# Designing a nanobody against a Spo0A homolog from Alkaliphilus

A tyrosine sits in a cysteine-rich loop near one end of our target, the Stage 0 sporulation protein A homolog from Alkaliphilus (the sequence here may be a single domain of it). The surface around that tyrosine mixes hydrophobic side chains, acidic residues and exposed backbone, and a 112-residue nanobody is modelled against it.

Target sequence: MKKRVLVVNDSKFEGIIMLDSLTKLGYDVKLTDEYSALDLIKTYDPHIAIVNYIMKDTTGDKFIMKIKKIKPSTDCFLSSCNQLTANAIVTDVDGIIQTPVTLKELIKVIEAIEKTLKCSNCNSEVDKAFNHCPYCGSKISLTS

Starting nanobody: EVQLVESGGGLVQAGGSLRLSCVASGITLGIGASAWYRQPPGNERDWVATIRKGTTRYADSVKGRFTVSRDNAKNTLYLQMNSLEPEDTATYYCWDRAGNIWGQGTLVTVSS

The predicted pose of the binder on its target:
């Protein structure tokens, strides 16, 4: 099954570029604004959310905080045309995607996500190479 | 060009202290979770400590002796190790979620 990607961006042009690029890479993708996104988090249940930092009524980091409260297992990336400092971000995020993005850069991000599994204790997405979860410390049992 | 480089390892007597540093380049620390792991000789890589915004967590074996911290201005993750025991002998690795990358490791040897 294809991984599901939710793109949250109130810029129509930026959102469509990301949607088209991810669709070309073979993903199931939906584009939304910040007003409809939380309902889609619940109903579409994306594996990945890519949330633009600058939006009309909120910033992407504050919005990711809301997503993580609903679905802690969703990998959440910020997208931004500007360099973001740690102090500009109010919650932990899974990465930053510098825009404008190329297909090559998107492939790198997606390959990293495909190497994850869920921790049985805290349900966080964890790189398959870990023997212990970096979020809760539980040993990760891997079976073939 | 993205990398994490650990330093500060070496030989120390039991009861001693060391501070490990992990300097990031090509990525910004403090975006997401960062952690320390260690690999004792001949063993698996074990979790030591994790730092997130507003919280730290430690393995039971190091709780009260080790402290993880970050200095975002220096783009550096630290591990302060006190009251070291021979069982703390290992190669110590840092990891960062946002960069999705490991360091190369620094060896700590604790002699009795």
């Amino acid at each position: 099954m294809k991984k599901r990607v939710l793109v949250v961006n109130d810029s129509k042009f930026e959102g469509i570029i990301m949607l088209d690029s991810l669709t070309k890479l073979g993903y199931d993708v939906k584009l939304t604004d910040e007003y409809s996104a939380l309902d889609l988090i619940k109903t579409y249940d994306p594996h990945i959310a890519i949330v633009n930092y600058i939006m009309k009524d909120t910033t992407g980091d504050k919005f990711i905080m809301k997503i993580k409260k609903i679905k802690p297992s969703t990998d959440c990336f910020l997208s931004s045309c500007n360099q973001l400092t740690a102090n500009a971000i109010v919650t932990d995020v899974d990465g930053i995607i510098q825009t404008p993005v190329t297909l090559k850069e998107l492939i790198k991000v997606i390959e990293a996500i495909e190497k994850t599994l869920k921790c049985s204790n805290c349900n966080s997405e964890v790189d398959k190479a870990f023997n212990h979860c970096p979020y809760c410390g539980s040993k990760i049992s891997l079976t073939s | 060009e993205v990398q994490l480089v650990e330093s500060g390892g070496g030989l120390v007597q039991a009861g001693g202290s060391l501070r490990l540093s992990c300097v990031a380049s090509g990525i910004t620390l403090g975006i997401g979770a960062s952690a320390w792991y260690r690999q004792p000789p001949g063993n698996e890589r074990d979790w030591v400590a994790t730092i997130r915004k507003g919280t730290t967590r430690y393995a039971d074996s190091v709780k009260g002796r080790f402290t993880v911290s970050r200095d975002n201005a220096k783009n550096t993750l630290y591990l302060q190790m006190n009251s070291l025991e021979p069982e703390d002998t290992a190669t110590y690795y840092c990891w960062d979620r946002a960069g999705n990358i490991w360091g190369q490791g620094t060896l700590v040897t604790v002699s009795s």

Every structure and outcome below comes from computation, and no affinity has been measured. A script chooses the swaps, all in the nanobody. Each mutant is compared with the parent sequence, meaning the best design up to that point. Residues are numbered sequentially along each chain, not by an antibody scheme.

1. What does R52A do in CDR2? Prediction: affinity is expected to stay about the same. The binder's Arg52 forms a salt bridge with target Asp92, which alanine only grazes, while binder Asp46 picks up a hydrogen bond to target Asn131. The bridge seems dispensable here, perhaps because water competes well for charged groups. The parent sequence stays.

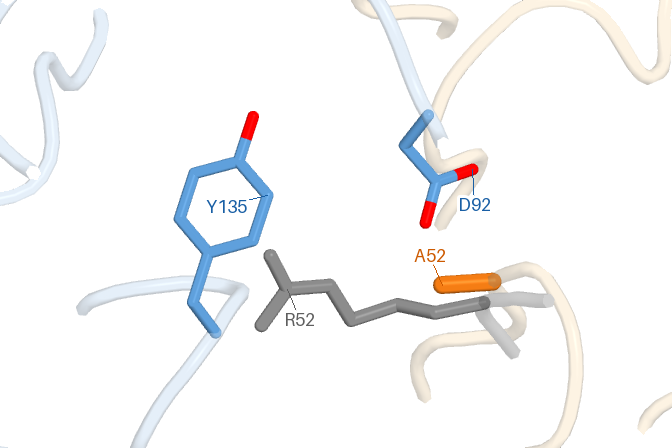
R52A beside target Asp92 and Tyr135, with the old side chain in gray, the new one in orange and target residues in blue. Dashes in these pictures mark polar contacts in a single prediction; only those that persist from model to model count as bonds in the text.

2. How does I31L fare in CDR1? Prediction: the mutant is expected to be a stronger binder. Isoleucine lies against target Ala86, Ile89 and Ile96. Leucine trades Ala86 for Leu84 and keeps the backbone hydrogen bond with target Val93. Branching one carbon farther out, it probably fits this hydrophobic patch better. Binder Asn72 now meets target Ala86, though binder Lys53 loses a hydrogen bond to target Ile89. I31L joins the parent sequence.

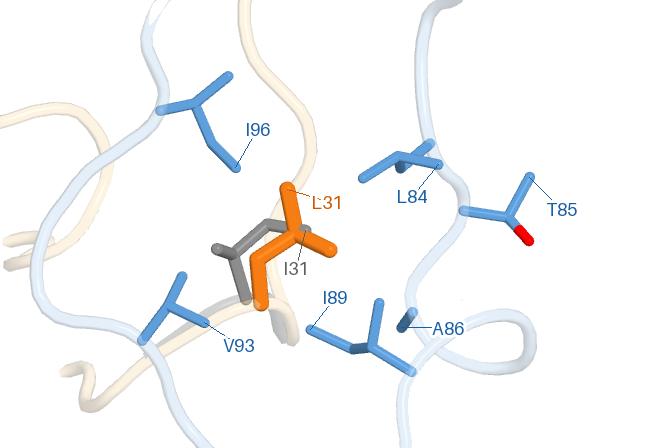
I31L among target Leu84, Ala86, Ile89, Val93 and Ile96.

3. What happens with A98W in CDR3? Prediction: this swap is expected to reduce affinity sharply. The binder's Ala98 lightly brushes the target from Val93 to Ile96. With tryptophan, the complex cannot be modelled reliably, so there are no new contacts to read. A plausible inference is that the double ring is too large for the space. Alanine stays.

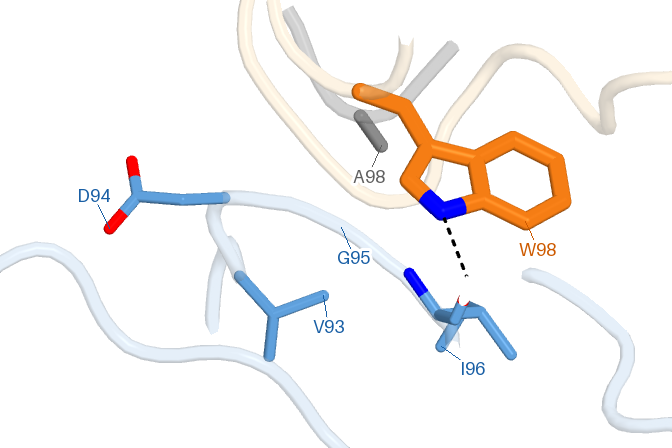
A98W next to the target stretch from Val93 to Ile96.

4. What is the effect of K53Y in CDR2? Prediction: a much weaker binder is expected. The binder's Lys53 lies along target Ile89, Val90, Thr91 and Asp92 and hydrogen-bonds to the backbone of Ala86. Tyrosine keeps only the contact with Val90 and Thr91 and a backbone-mediated bond to Asp92. Binder Leu31 also loses target Leu84. A rigid ring probably cannot follow this loop as a flexible lysine does. The swap is dropped.

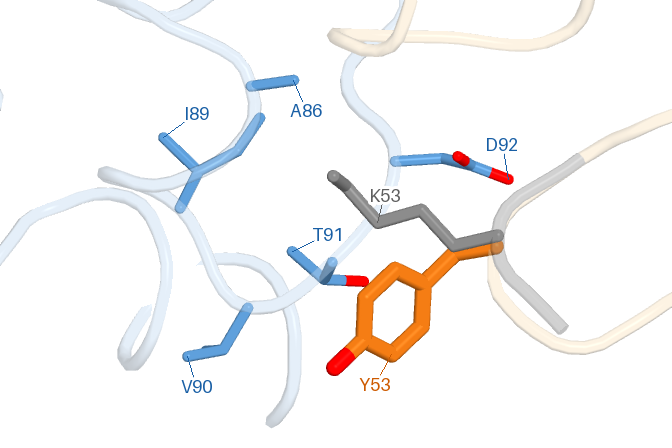
K53Y with target Ala86, Ile89, Val90, Thr91 and Asp92.

5. What does A98V bring to CDR3? Prediction: it is expected to enhance affinity. Where alanine makes only glancing contact, valine settles against target Val93, Gly95 and Ile96. Taken with the tryptophan result, this suggests a small hydrophobic space, with room for two more methyl groups but not a large ring. A98V is carried forward.

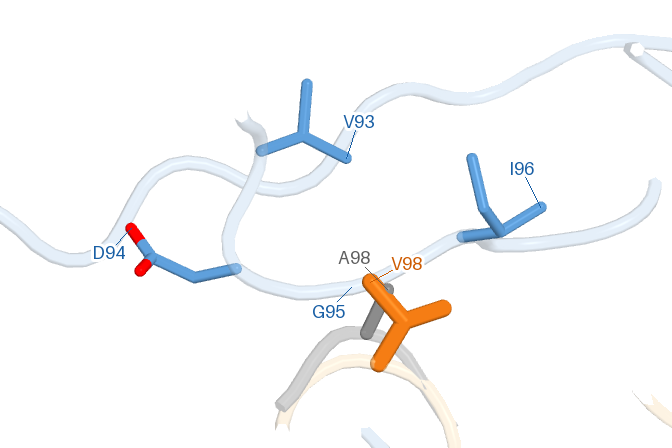
A98V beside target Val93, Asp94, Gly95 and Ile96.

6. What if L31I returns CDR1 to its starting sequence? Prediction: the mutant is expected to be a weaker binder. Isoleucine holds on to target Ile96 and the backbone bond with Val93, but gives up leucine's contacts with Leu84 and Ile89. The two side chains are isomers, so the preference points to shape. The parent sequence keeps leucine.

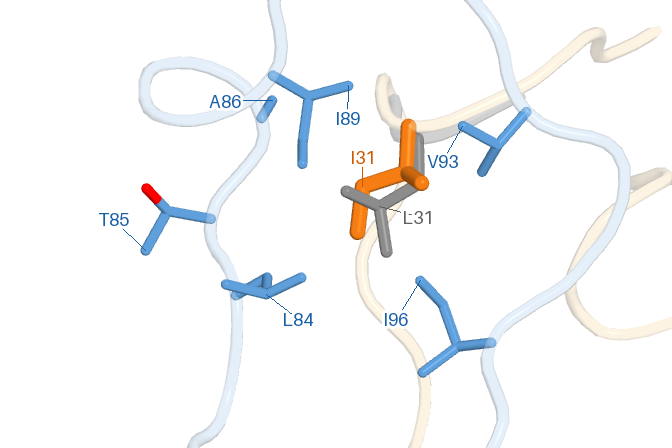
L31I near target Leu84, Ile89, Val93 and Ile96.

7. How does G30D play out in CDR1? Prediction: the swap is expected to reduce affinity. Aspartate makes fuller contact with target Ala86 than glycine does, but brings a negative charge close to target Asp92. Binder Leu31 also loses target Leu84, and binder Ala33 loses target Tyr135. Repulsion, or the loss of glycine's flexibility, may be shifting the loop. Glycine remains.

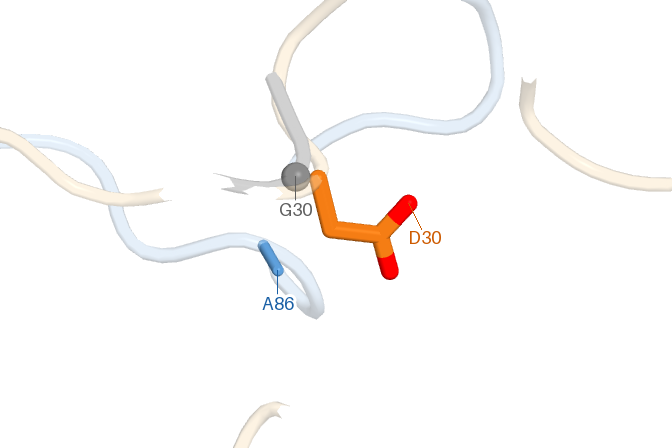
G30D next to target Ala86.

8. What comes of R52I in CDR2? Prediction: weaker binding is expected. In this parent, binder Arg52 bridges to target Asp92 and rests against Tyr135, whereas isoleucine only skims Asp92. Binder Arg57 gains target Cys136, but binder Ala33 loses Tyr135 and binder Lys53 loses its close fit against Asp92. Alanine was tolerated in an earlier parent, so the missing bridge is unlikely to be the whole story, and a branched side chain may disturb its neighbors. Arginine stays.

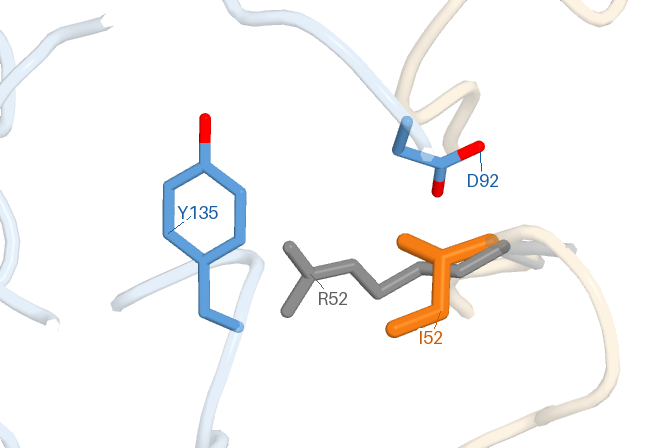
R52I with target Asp92 and Tyr135.

9. What does R97G do in CDR3? Prediction: the mutant is expected to be a far weaker binder. The binder's Arg97, though near the like charge of target Lys115, forms a salt bridge with target Asp75, and both touches and hydrogen-bonds to Asp94 and Tyr135. Glycine leaves only faint contact with those last two, and binder Leu31 loses target Leu84. Removing a long cation from this acidic patch is the likely cost, possibly along with a looser loop. The swap is discarded.

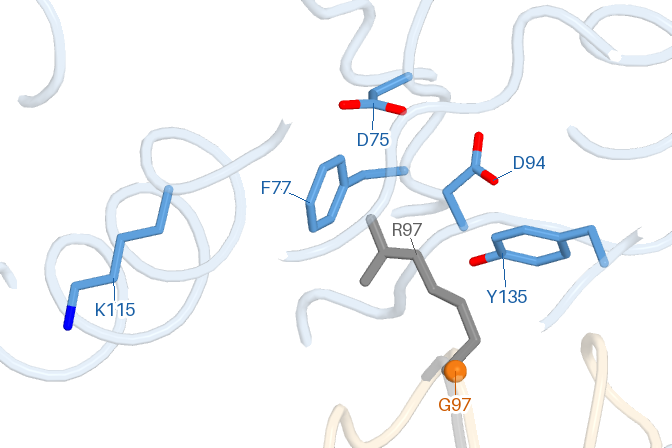
R97G among target Asp75, Phe77, Asp94, Lys115 and Tyr135.

10. How does T55G fare in CDR2? Prediction: it is expected to enhance affinity. Neither threonine nor glycine makes lasting contact with the target, so direct contacts do not explain the result. A salt bridge appears elsewhere, between binder Glu44 and target Lys139. Glycine might ease the turn of CDR2, but that is a guess. T55G enters the parent sequence.

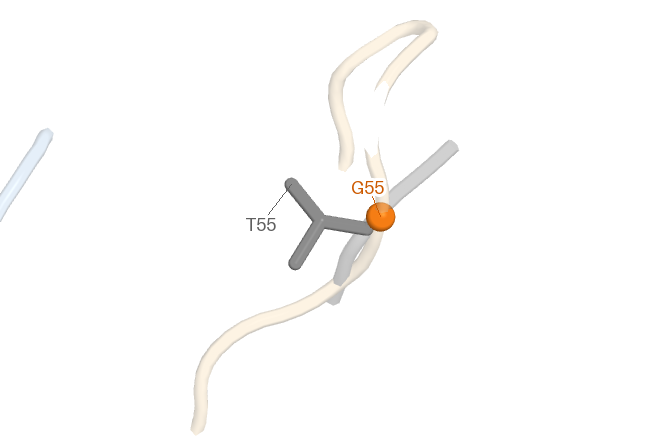
T55G, with no target residue near enough to be drawn.

11. What is the effect of L31E in CDR1? Prediction: affinity is expected to fall steeply. Glutamate still reaches target Ile89 and Ile96 and keeps the backbone bond with Val93, but loses Leu84. Polar contacts shuffle elsewhere: binder Arg97 gains a bridge to target Asp94, for example, while binder Glu44 loses its bridge to target Lys139. The likely problem is the cost of stripping water from a carboxylate among hydrophobic side chains. Leucine is retained.

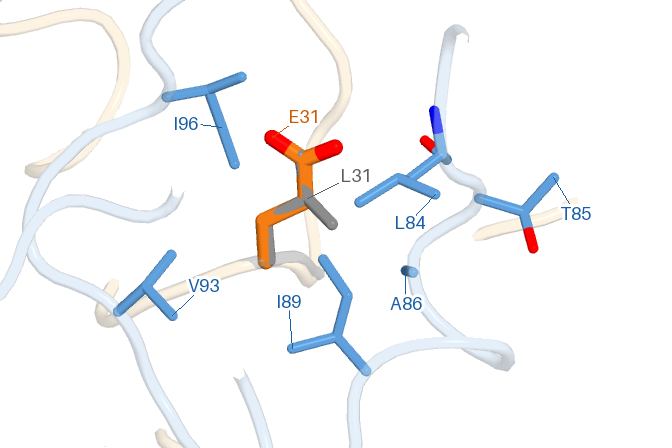
L31E among target Leu84, Ile89, Val93 and Ile96.

12. What happens with R97K in CDR3? Prediction: the mutant is expected to bind about as well as the parent sequence. Lysine preserves the salt bridge with target Asp75 and the contact with Asp94. The hydrogen bond to the Asp94 backbone goes, as does binder Ala33's contact with target Tyr135. Set beside the glycine result, this suggests that length and positive charge are what count. Arginine stays in place.

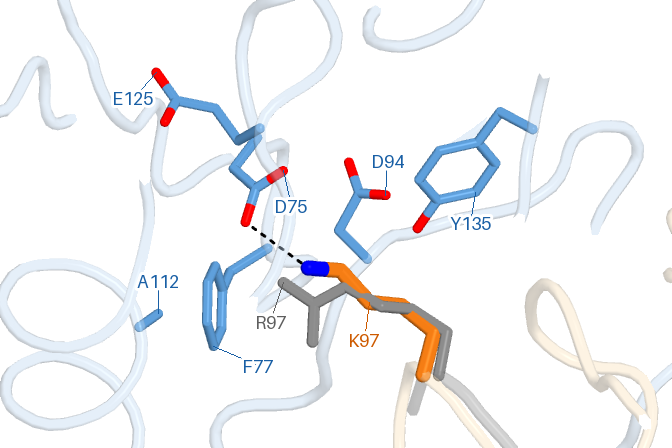
R97K with target Asp75, Asp94, Glu125 and Tyr135.

13. What does L31D do in CDR1? Prediction: it is expected to be a much weaker binder. Leucine nestles among target Leu84, Ile89 and Ile96, but aspartate yields no trustworthy model of the complex. Its shape resembles leucine's, so its charge is the probable cause, in line with the glutamate result. The parent sequence is unchanged.

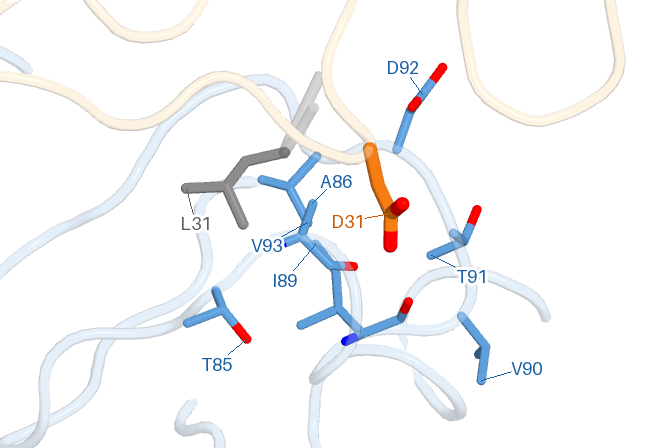
L31D laid onto the parent's pose, near target Ala86, Ile89, Asp92 and Val93.

14. How does L29I fare in CDR1? Prediction: little change in affinity is expected. Leucine and isoleucine both make only marginal contact with target Ala86. Exchanging these isomers matters at binder position 31, but here there seems to be too little target surface to tell them apart. Leucine stays.

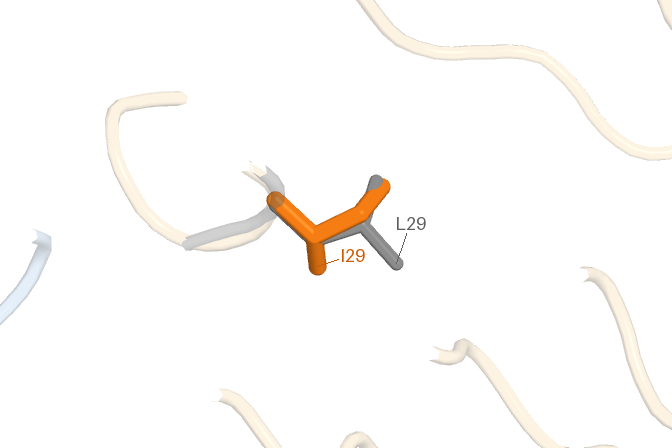
L29I, with no target residue close enough to appear.

15. What comes of T50V in CDR2? Prediction: affinity is expected to hold roughly level. Valine cannot make threonine's hydrogen bond to the backbone of target Pro134, but it keeps touching that proline and adds Tyr135. Binder Trp47 gains contact and a hydrogen bond with Pro134, while binder Glu44 and Arg57 lose polar links to target Lys139 and Tyr135, respectively. Gains and losses appear to cancel, and threonine is kept.

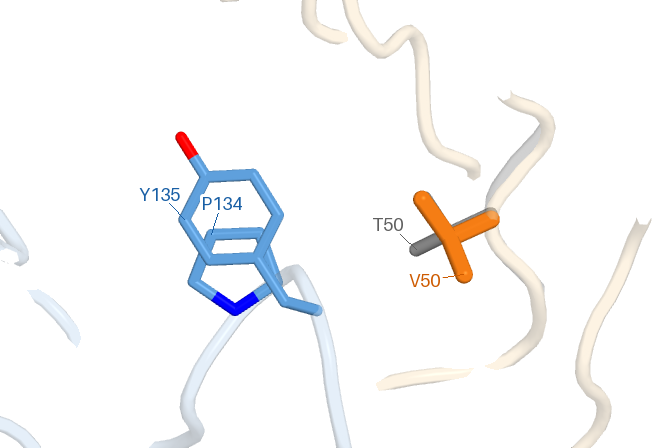
T50V beside target Pro134 and Tyr135.

16. What does N100R bring to CDR3? Prediction: a stronger binder is expected. Asparagine hardly reaches target Glu111 and Asp127. Arginine lies against target Phe77, forms a salt bridge with Glu125 and hydrogen-bonds to the backbone of Asp94, a bond that binder Arg97 gives up. In the binder's framework, Asp46 and Trp47 engage target Asn131 as Glu44 lets go of it and of Lys139. A long cation seems well suited to an aromatic ring flanked by acids. N100R is carried forward.

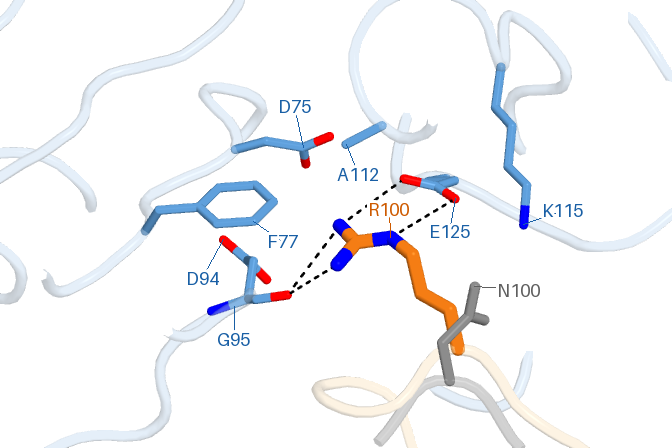
N100R among target Phe77, Asp94, Lys115 and Glu125.

17. How does K53Y fare in this newer parent sequence? Prediction: it is expected to reduce affinity. Tyrosine touches target Val90 and Thr91 and hydrogen-bonds to the backbone of Val90. However, it forfeits lysine's bonds to the Ala86 and Ile89 backbone and its snug fit against Ile89 and Asp92. The predicted penalty is smaller than before, perhaps because of the new bond, but points the same way. Lysine stays.

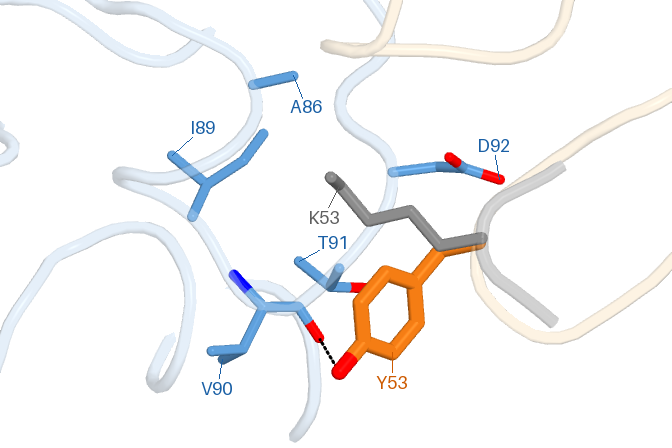
K53Y alongside target Ala86, Ile89, Val90, Thr91 and Asp92.

18. What is the effect of R100E in CDR3? Prediction: the mutant is expected to be a weaker binder. Glutamate finds a salt bridge with target Lys115, but loses arginine's links to Phe77, Asp94 and Glu125. Binder Arg97 also loses its bridge to target Glu125, and binder Trp95 its contact with target Tyr135. The new ion pair apparently cannot make up for placing an acid in a largely acidic area. Arginine remains.

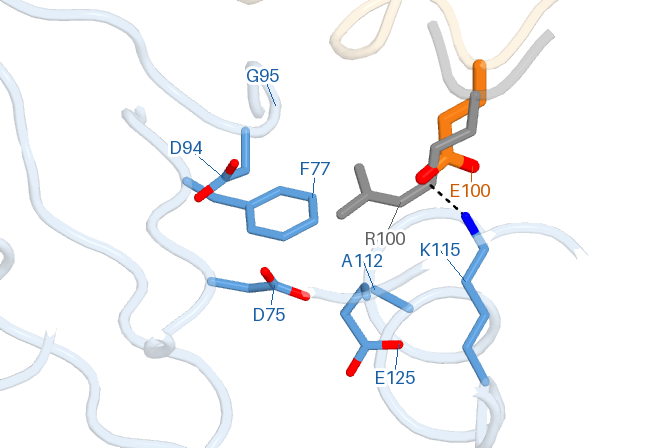
R100E among target Phe77, Asp94, Lys115 and Glu125.

The best design overall carries I31L, T55G, A98V and N100R. It is expected to be a much stronger binder than the starting nanobody, and its interface is modelled with confidence.

Final nanobody: EVQLVESGGGLVQAGGSLRLSCVASGITLGLGASAWYRQPPGNERDWVATIRKGGTRYADSVKGRFTVSRDNAKNTLYLQMNSLEPEDTATYYCWDRVGRIWGQGTLVTVSS

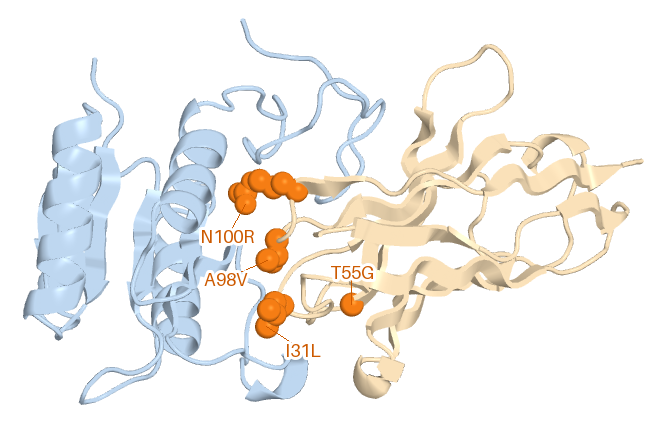
The whole final complex, with the target in pale blue, the binder in pale orange and the side chains that differ from the start as orange spheres.

So what does this target want from a binder? The predictions favor well-fitted hydrophobic side chains around target Ile96. Binder position 31 does best with leucine, which also reaches target Leu84 and Ile89 while its backbone pairs with Val93. Position 98 does best with valine, a modest step up in size from alanine.

They also favor long, positive side chains facing the acidic patch of target Asp75, Asp94 and Glu125: arginine or lysine at binder position 97, and arginine at 100, where it also meets target Phe77. At binder position 53, lysine is preferred for following the target from Ala86 to Asp92. Glycine is favored at binder position 55, for reasons the contacts leave open.

The target's cysteine-rich loop and the residues leading into it supply the other side of the interface. Binder Tyr37, Trp47, Trp95 and Trp102 cover the stretch from target Phe130 to Gly137 in the model, though no mutant tests them. There is some latitude at binder positions 29 (leucine or isoleucine), 50 (threonine or valine) and 52 (arginine or alanine).

Within the binder, the predictions argue against acidic residues at 31, aspartate at 30, glutamate at 100, tryptophan at 98, tyrosine at 53, isoleucine at 31 or 52, and glycine at 97.